User: The target is zebrafish leucine-rich repeat-containing protein 39 (lrrc39).

Target sequence: MTGVTVCCGTVNSIKALWETRIKKTKDDLKKEKEQKDRRAVGRLTGAWEDRIILAKLKEKIVTEEGRVILRIEKEEWKTLPPALVQLSQIQEWQLHRIGLQRIPRFISSFQSLIVLDLSRNSVTEIPKEIGKLTRLRELLLSYNRVSYVPEELGCCENLEKLELAMNRDLDELPTQLSNLKKLSHLDLSMNQFTTIPDCVVNLPSLEWLDMGSNILETLPDNIHRMEKLHTLWLPRNELEYLPDNISRMKSLDTLVLSKNKLRDIPPLMEGMSNLRFVNFRDNPLTYDVTLPDLNEDVEEEENDREMFGREFMNFYIQEARKRGSQNFTSVLNVMLEGVSETA

Starting nanobody, numbered sequentially like the target: EVQVVESGGGLVQPGGSLRLSCAASGFTFSRYSYAMAWYRQAPGNQHERVAVITSGGSTNYPDSVKGRFTISRDNAKNTGYLQMNSLKSEDTAVYYCAARYWGEGYRPEYDYWGQGTQVTVSS

Computed backbone of the complex, before any changes:
């Protein structure tokens, strides 16, 4: 405890400053020693550690229905060792809750990969090498920390399913995502999207889209270009209206719009004959509409029919049309009476 | 404990400018955690979102203010801003700052709302 001389304050203040410096120095020296020890162990045991790690990884390989699967769950692997490349014939990675922080760049060596399931990890980025995986059919990265999707993902020409739910800082996608001609299932829920990206609207085979729990305020006017979309999940956004062109989505079967800010329902939606399940619950619709009671034997709850279903939607549209026509007629009559009197 | 507080409102002539501030306390704006938005409410109307900035820095505006309003934030000062240019009488409203955290399960309403600051645009 030498070398520190006078500071401001009392004797206790000087003592506290000196003790802080001693602790900091001790902590720094400990960190340096630990770093040196890790380096030395790495060089001395490199080849042996690779053999041990490879043997451990081989124990994680299972074969199910003709597929070679690497399966690790609830065991900490913050990084994957390069020795894994020696097992490049693996067809599926099923790596859940292992604390994985990075998809390794050597992923490109796994040319047989069909399914890459890294759900519920700590992955922060998808490497550009993902684009080398031309056999990949499913990329599952929900519940991670991905904030950026590389344009090279558009090279995964066989990709059919992409899940990026709960990557809480994700707010945009590369335009090249529209190159995914086989993508039929896309989950972007629980992120920070403010609109449906143009590249998503331009996906030619998309059948299922979840963008619930984002911050969408509007939908794109060209949403009808999604000709094969049959399921659209948009709950818990900030949608204030729907574009009229939504009525042109001919394949749409299921539309969930609960917990938005919708004031009205576009009248042309009455003609959507394929729309079987539509949910408007928890929206501030302008008109308070209650479906007519069905006769006796009503065991069904009115709650089940409130603001939900095609019957409610069509009844709401008809009532809004009636009330709007009455208001317009009244305003027109006043205007015409005013013009006549001035003549 | 966790709060956002708006400031910078006032009276301005048409064509003028104002810069609203949203000071946060009890949490820090983060690239990964919080979106910030500005809402406005004129008497008799519901809240209208006029700007949003995501934790990643993406912004969005409704057509009514696009090109005139700019949202930003300064993470070092833990403060968000709304620069309002070319103001019109239609912009007269109480302006609210809201902050929203992602990663706490399902989306609640915006987690933190300010008390509002009055902006009046008149001759």
């Amino acid at each position: 405890m030498t070398g520190v001389t006078v500071c401001c304050g009392t004797v206790n203040s000087i003592k506290a400053l000196w003790e802080t410096r001693i602790k900091k120095t001790k902590d720094d020296l400990k960190k340096e020693k630990e770093q040196k020890d890790r380096r030395a162990v790495g060089r001395l045991t490199g080849a042996w550690e690779d053999r041990i790690i490879l043997a451990k990884l081989k124990e994680k390989i299972v074969t199910e229905e003709g597929r070679v699967i690497l399966r690790i769950e609830k065991e900490e692997w913050k990084t994957l060792p390069p020795a894994l490349v020696q097992l490049s014939q693996i067809q599926e990675w099923q790596l859940h809750r292992i604390g994985l922080q990075r998809i390794p760049r050597f992923i490109s060596s796994f040319q047989s990969l069909i399914v890459l399931d890294l759900s519920r990890n700590s992955v922060t980025e998808i490497p550009k090498e993902i684009g080398k995986l031309t056999r990949l059919r499913e990329l599952l990265l929900s519940y991670n920390r991905v904030s950026y999707v590389p344009e090279e993902l558009g090279c995964c020409e066989n990709l059919e399913k992409l899940e990026l739910a709960m990557n809480r800082d994700l707010d945009e996608l590369p335009t090249q995502l529209s190159n995914l001609k086989k993508l039929s299932h896309l989950d972007l829920s629980m992120n920070q999207f403010t609109t449906i990206p143009d590249c998503v609207v331009n996906l030619p085979s998309l059948e299922w889209l979840d963008m619930g729990s984002n911050i969408l305020e509007t939908l794109p006017d060209n949403i009808h270009r999604m000709e094969k979309l049959h399921t659209l999940w948009l709950p818990r956004n900030e949608l204030e209206y729907l574009p009229d062109n939504i009525s042109r989505m001919k394949s749409l079967d299921t539309l969930v719009l609960s917990k938005n800010k919708l004031r009205d329902i576009p009248p042309l939606m009455e003609g959507m004959s394929n729309l079987r399940f539509v949910n408007f619950r928890d929206n501030p619709l302008t008109y308070d509409v209650t479906l007519p009671d069905l006769n006796e034997d009503v065991e069904e709850e009115e709650n089940d029919r409130e603001m939900f279903g095609r019957e409610f939607m069509n009844f709401y549209i008809q009532e809004a049309r009636k009330r709007g026509s009455q208001n317009f007629t009244s305003v027109l009559n006043v205007m015409l009476e005013g013009v006549s009197e001035t003549a | 404990e966790v709060q956002v507080v708006e400031s910078g409102g006032g009276l301005v002539q048409p064509g003028g400018s104002l810069r609203l501030s949203c000071a946060a306390s009890g949490f820090t704006f983060s690239r990964y955690s919080y979106a910030m938005a500005w809402y406005r409410q004129a008497p008799g109307n519901q809240h209208e979102r006029v700007a949003v900035i995501t934790s990643g820095g993406s912004t969005n505006y409704p057509d009514s203010v696009k090109g005139r309003f700019t949202i930003s934030r300064d993470n070092a000062k833990n403060t968000g801003y709304l620069q309002m240019n070319s103001l019109k009488s239609e912009d007269t409203a109480v302006y609210y700052c809201a902050a929203r955290y992602w990663g706490e399960g399902y989306r609640p309403e915006y987690d933190y709302w300010g008390q509002g600051t009055q902006v009046t645009v008149s001759s």

Advisor: All structures and binding effects discussed here are computed predictions, not measurements.

User: Would S58N with Y106G be a step backward for this binder?

Advisor: No, the prediction is more like standing still. In CDR2, N58 keeps serine's hydrogen bond to target D171 and adds one to target E172. Position 106 in CDR3 only grazes the target with or without its ring. The starting nanobody remains the working design.

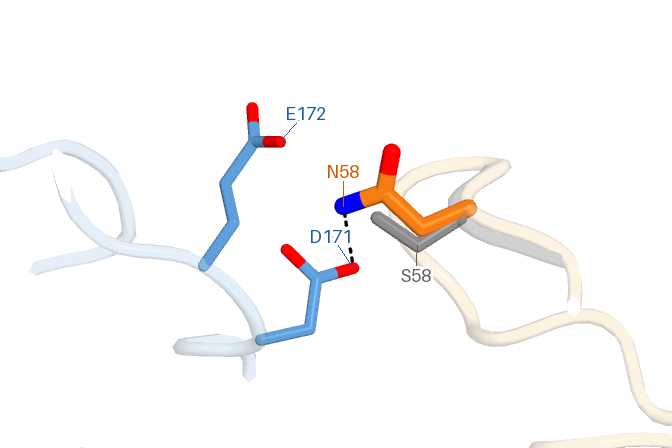
S58N near target D171 and E172, with the old binder overlaid on the new pose (old side chain gray, new orange, target residues blue). Throughout, dashed lines are the polar contacts of just the one model drawn; the text goes by what most predictions agree on, which may be fewer bonds.

User: With R31S, V52I and N60R, would you call the binder stronger or weaker?

Advisor: Much weaker, by prediction. Binder R31 has no stable contact to lose, but V52 and N60 in CDR2 both rest against target T194. Larger side chains may crowd that spot, though this design cannot be placed reliably enough to tell.

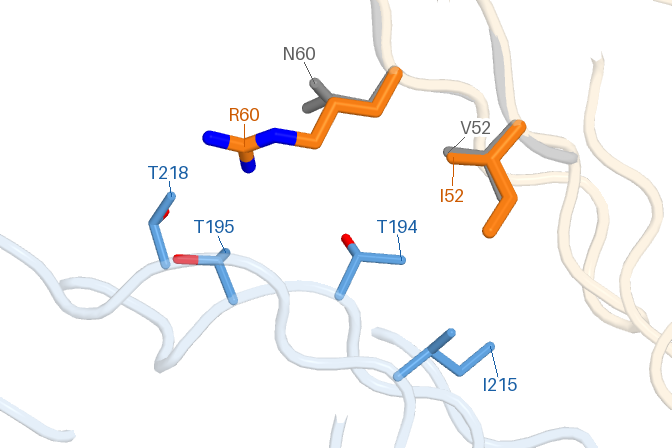
N60R and V52I near target T194, T195, I215 and T218, with the old binder overlaid on the new pose.

User: Rate V52I plus N60T as a change to binding.

Advisor: Harmful, the predictions suggest. Binder residue 52 shifts from target T194 to I215, while T60 hydrogen-bonds to T194 instead of nestling against it. The new bond may not repay the lost packing.

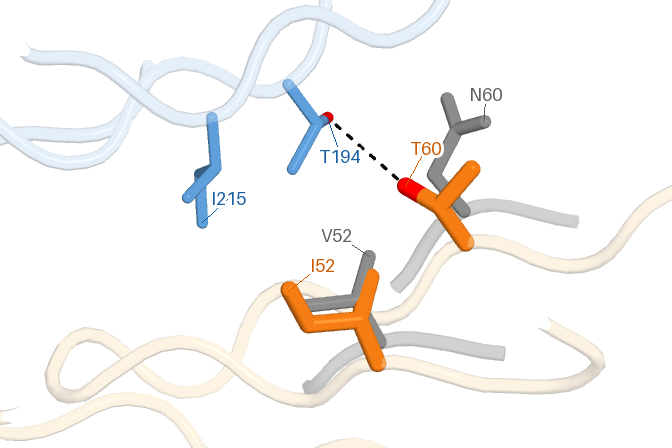
V52I and N60T beside target T194 and I215.

User: Does V52I with N60K tend to improve or spoil binding?

Advisor: It is predicted to spoil it badly. No trustworthy pose emerges to explain why. As with arginine, a long, positive side chain at binder position 60 may fit poorly beside target T194.

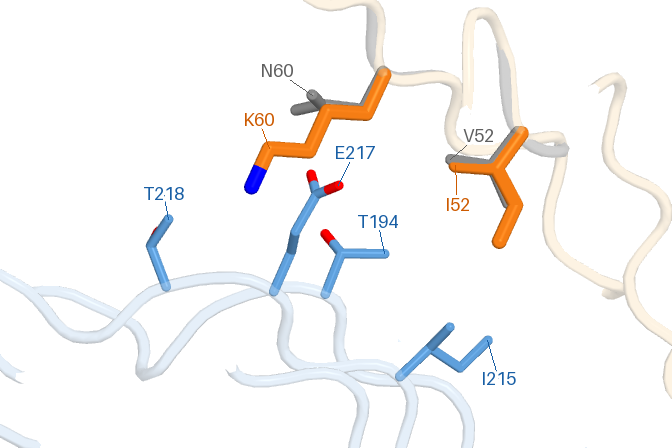
N60K and V52I near target T194, I215, E217 and T218, with the old binder overlaid on the new pose.

User: Is the design with V52I and P108T worse at binding than the working design?

Advisor: Yes, it is predicted to be worse. Binder I52 reaches both target T194 and I215, and CDR3 position 108 makes no lasting contact either way, so the contacts do not explain the loss.

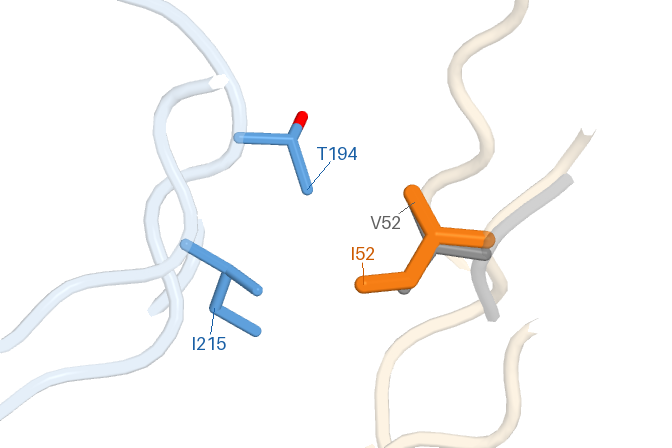
V52I beside target T194 and I215.

User: Do P62K and Y106G improve complementarity at the interface?

Advisor: Yes, predicted binding improves. The framework proline only brushes target E217, whereas lysine forms salt bridges with both E217 and E240, although binder R49 gives up its own bridge to E217. In CDR3, P108 settles against target S213.

Y106G brings no gain when paired with S58N, so placing a positive charge by two acids is the likelier cause. Both changes enter the working design.

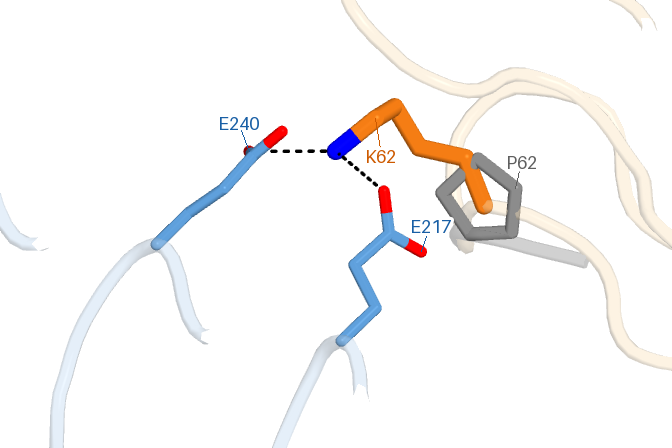
P62K near target E217 and E240, with the old binder overlaid on the new pose.

User: Would Y32G, V52I and G105Y be a step backward?

Advisor: Yes, computed binding worsens. Binder G32 and Y105 only skim the target, and residue 52 again trades target T194 for I215. Binder W102 gains a hydrogen bond to the backbone of target S213 but stops leaning on R168 and N191. That lost packing may contribute.

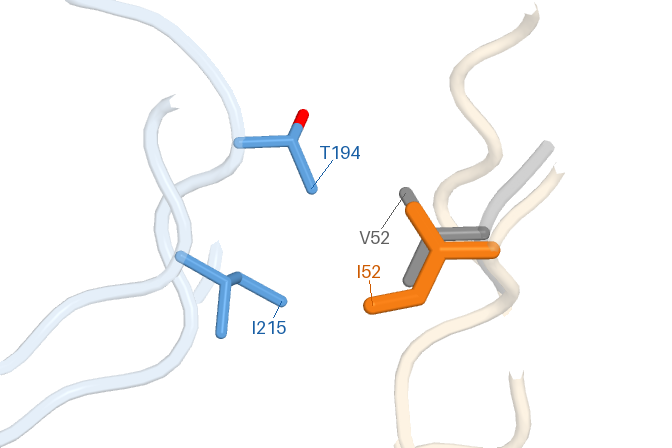
V52I with target T194 and I215.

User: Would V52I, K62A and G106Y make a stronger or weaker binder?

Advisor: Far weaker, as modelled. Alanine at binder position 62 loses both salt bridges to target E217 and E240. The restored Y106 lies against target M190 and S213 and hydrogen-bonds to the latter, yet the design still suffers. This supports a role for K62 without isolating it.

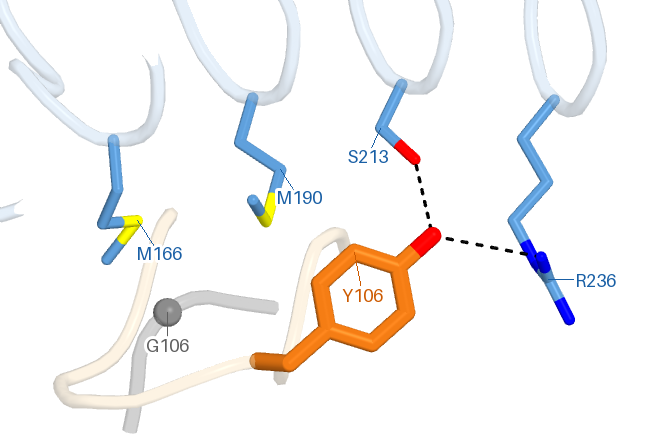
G106Y among target M166, M190, S213 and R236.

User: Rate S58N, R100K and R107W together.

Advisor: Most likely beneficial, according to the predictions. In CDR3, R107 has no consistent partner, while W107 lies against target R236, plausibly because a broad aromatic ring suits an arginine better than another positive charge does. Binder K100 keeps the salt bridge to target E238 but loses packing against I215, and binder N58 keeps the bond to target D171. All three changes join the working design.

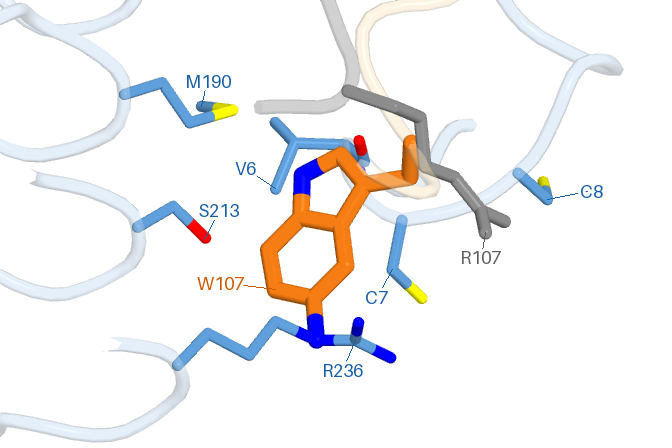
R107W near target V6, C7, C8, M190, S213 and R236, with the old binder overlaid on the new pose.

User: Do G105L and G106L tend to improve or spoil binding?

Advisor: They seem to do neither in the predictions. The glycines make little or no contact, and the leucines merely graze target M166, with L105 also near R168. The added hydrophobic bulk apparently finds no pocket, and it is not kept.

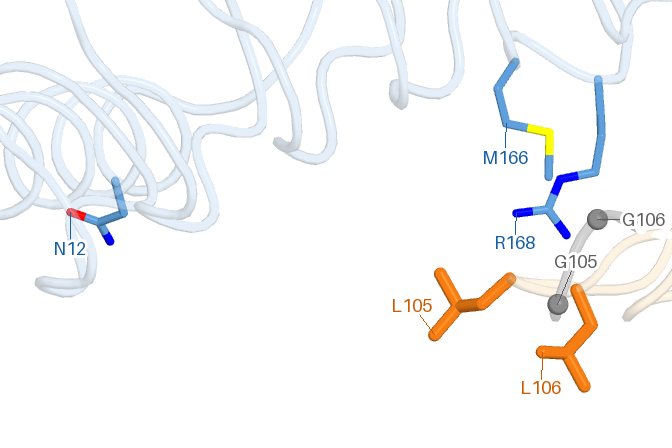
G105L and G106L near target N12, M166 and R168.

User: Is the K100R design worse at binding than the working design?

Advisor: No, it is predicted to be equivalent. Both side chains form a salt bridge with target E238. Arginine also meets target I215 and hydrogen-bonds to the N214 backbone, without net benefit. K100 stays, but the earlier gain probably owes little to it.

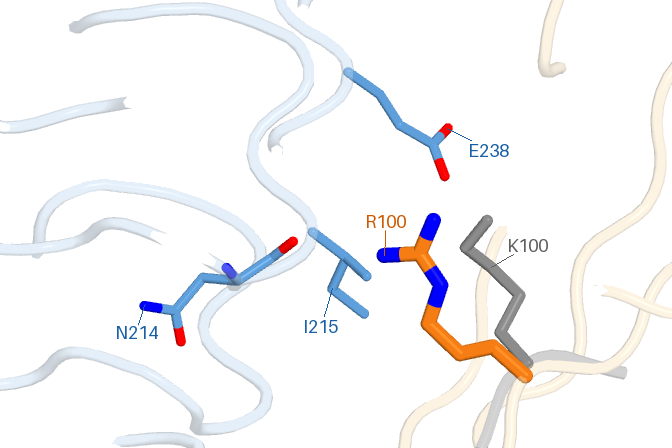
K100R beside target N214, I215 and E238.

User: Do V52I and W107Y improve the fit to the target?

Advisor: No, expected binding is about the same. Tyrosine rests against target R236 as tryptophan does, suggesting that either ring serves. Binder residue 52 again moves from target T194 to I215, so that shift does not always come with a loss. Neither change is kept.

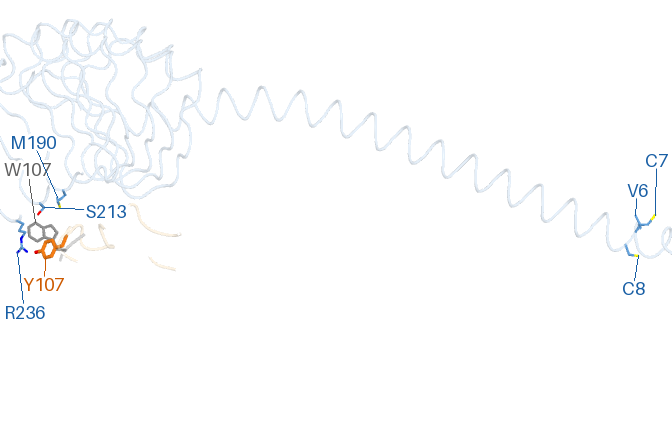
W107Y near target V6, C7, C8, M190, S213 and R236.

User: Would G56K with N58S be a step backward?

Advisor: No, a small predicted step forward. In CDR2, G56 scarcely reaches target D171. Lysine forms a salt bridge with it, hydrogen-bonds to the backbone of target S147, and lies along S147, D169 and D171. A positive charge plausibly suits this acidic loop. Binder S58 still hydrogen-bonds to D171, and both changes go into the working design.

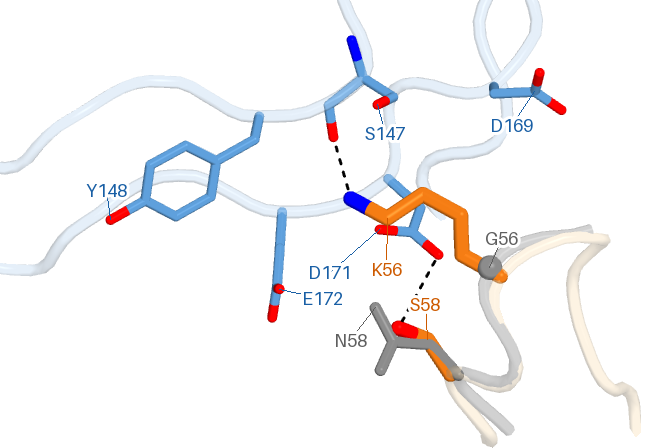
G56K and N58S near target S147, Y148, D169, D171 and E172.

User: With K100M, would you call the binder stronger or weaker?

Advisor: Neither; predicted binding is comparable. In the current working design, K100 rests against target I215 without the salt bridge to E238, and methionine only brushes both. A charge here appears dispensable, though the change is not adopted.

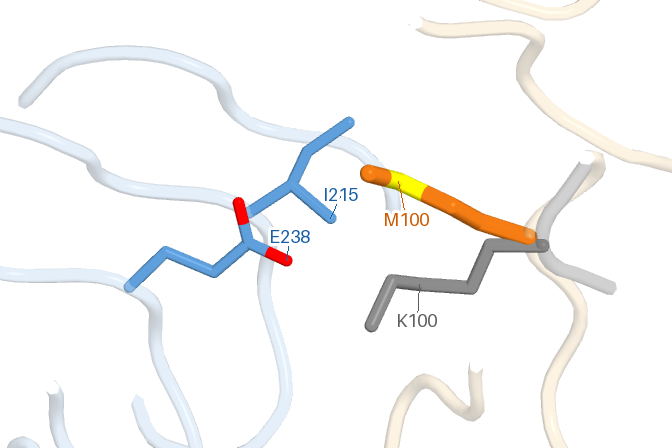
K100M beside target I215 and E238.

User: Which design is best overall?

Advisor: The one carrying G56K, P62K, R100K, Y106G and R107W, which is predicted to bind far better than the starting nanobody, with a confidently modelled interface.

Final sequence: EVQVVESGGGLVQPGGSLRLSCAASGFTFSRYSYAMAWYRQAPGNQHERVAVITSKGSTNYKDSVKGRFTISRDNAKNTGYLQMNSLKSEDTAVYYCAAKYWGEGGWPEYDYWGQGTQVTVSS

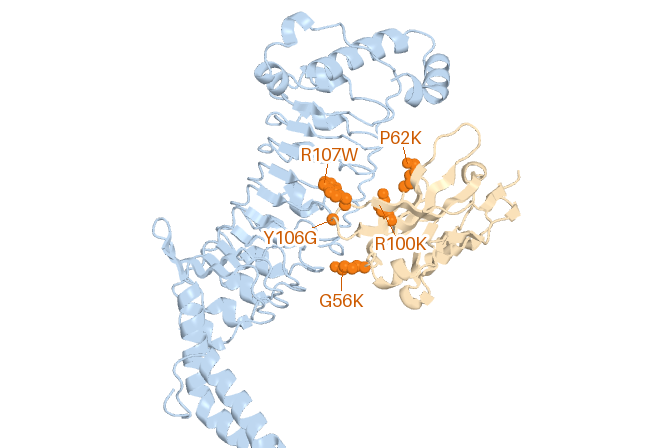
The whole final complex, with the target pale blue, the binder pale orange and side chains that differ from the start as orange spheres.

User: What does this target want from a binder?

Advisor: The predictions favor lysines that reach its acidic loops, with binder K62 at target E217 and E240 and, more modestly, binder K56 at target D171. They also favor an aromatic ring at binder position 107, which lies against target M190 and S213 in the final model. Each arrives with other changes, so individual credit is inferred.

These build on contacts from positions left untested. The binder's small polar T54 and S55 hydrogen-bond to the target patch of D169, D171 and Q192. Its bulky W102 covers target R168, N191, Q192 and I215. In the framework, Y39 and R49 engage target E238, and Q46 meets target R263.

Binder position 58 appears to accept serine or asparagine, and 100 accepts lysine, arginine or methionine, while leucines at 105 and 106 add nothing. The predictions favor keeping binder V52 and N60 against target T194, since no design containing V52I improves. Above all, they favor avoiding arginine or lysine at 60 and the removal of K62, the changes that accompany the largest computed losses.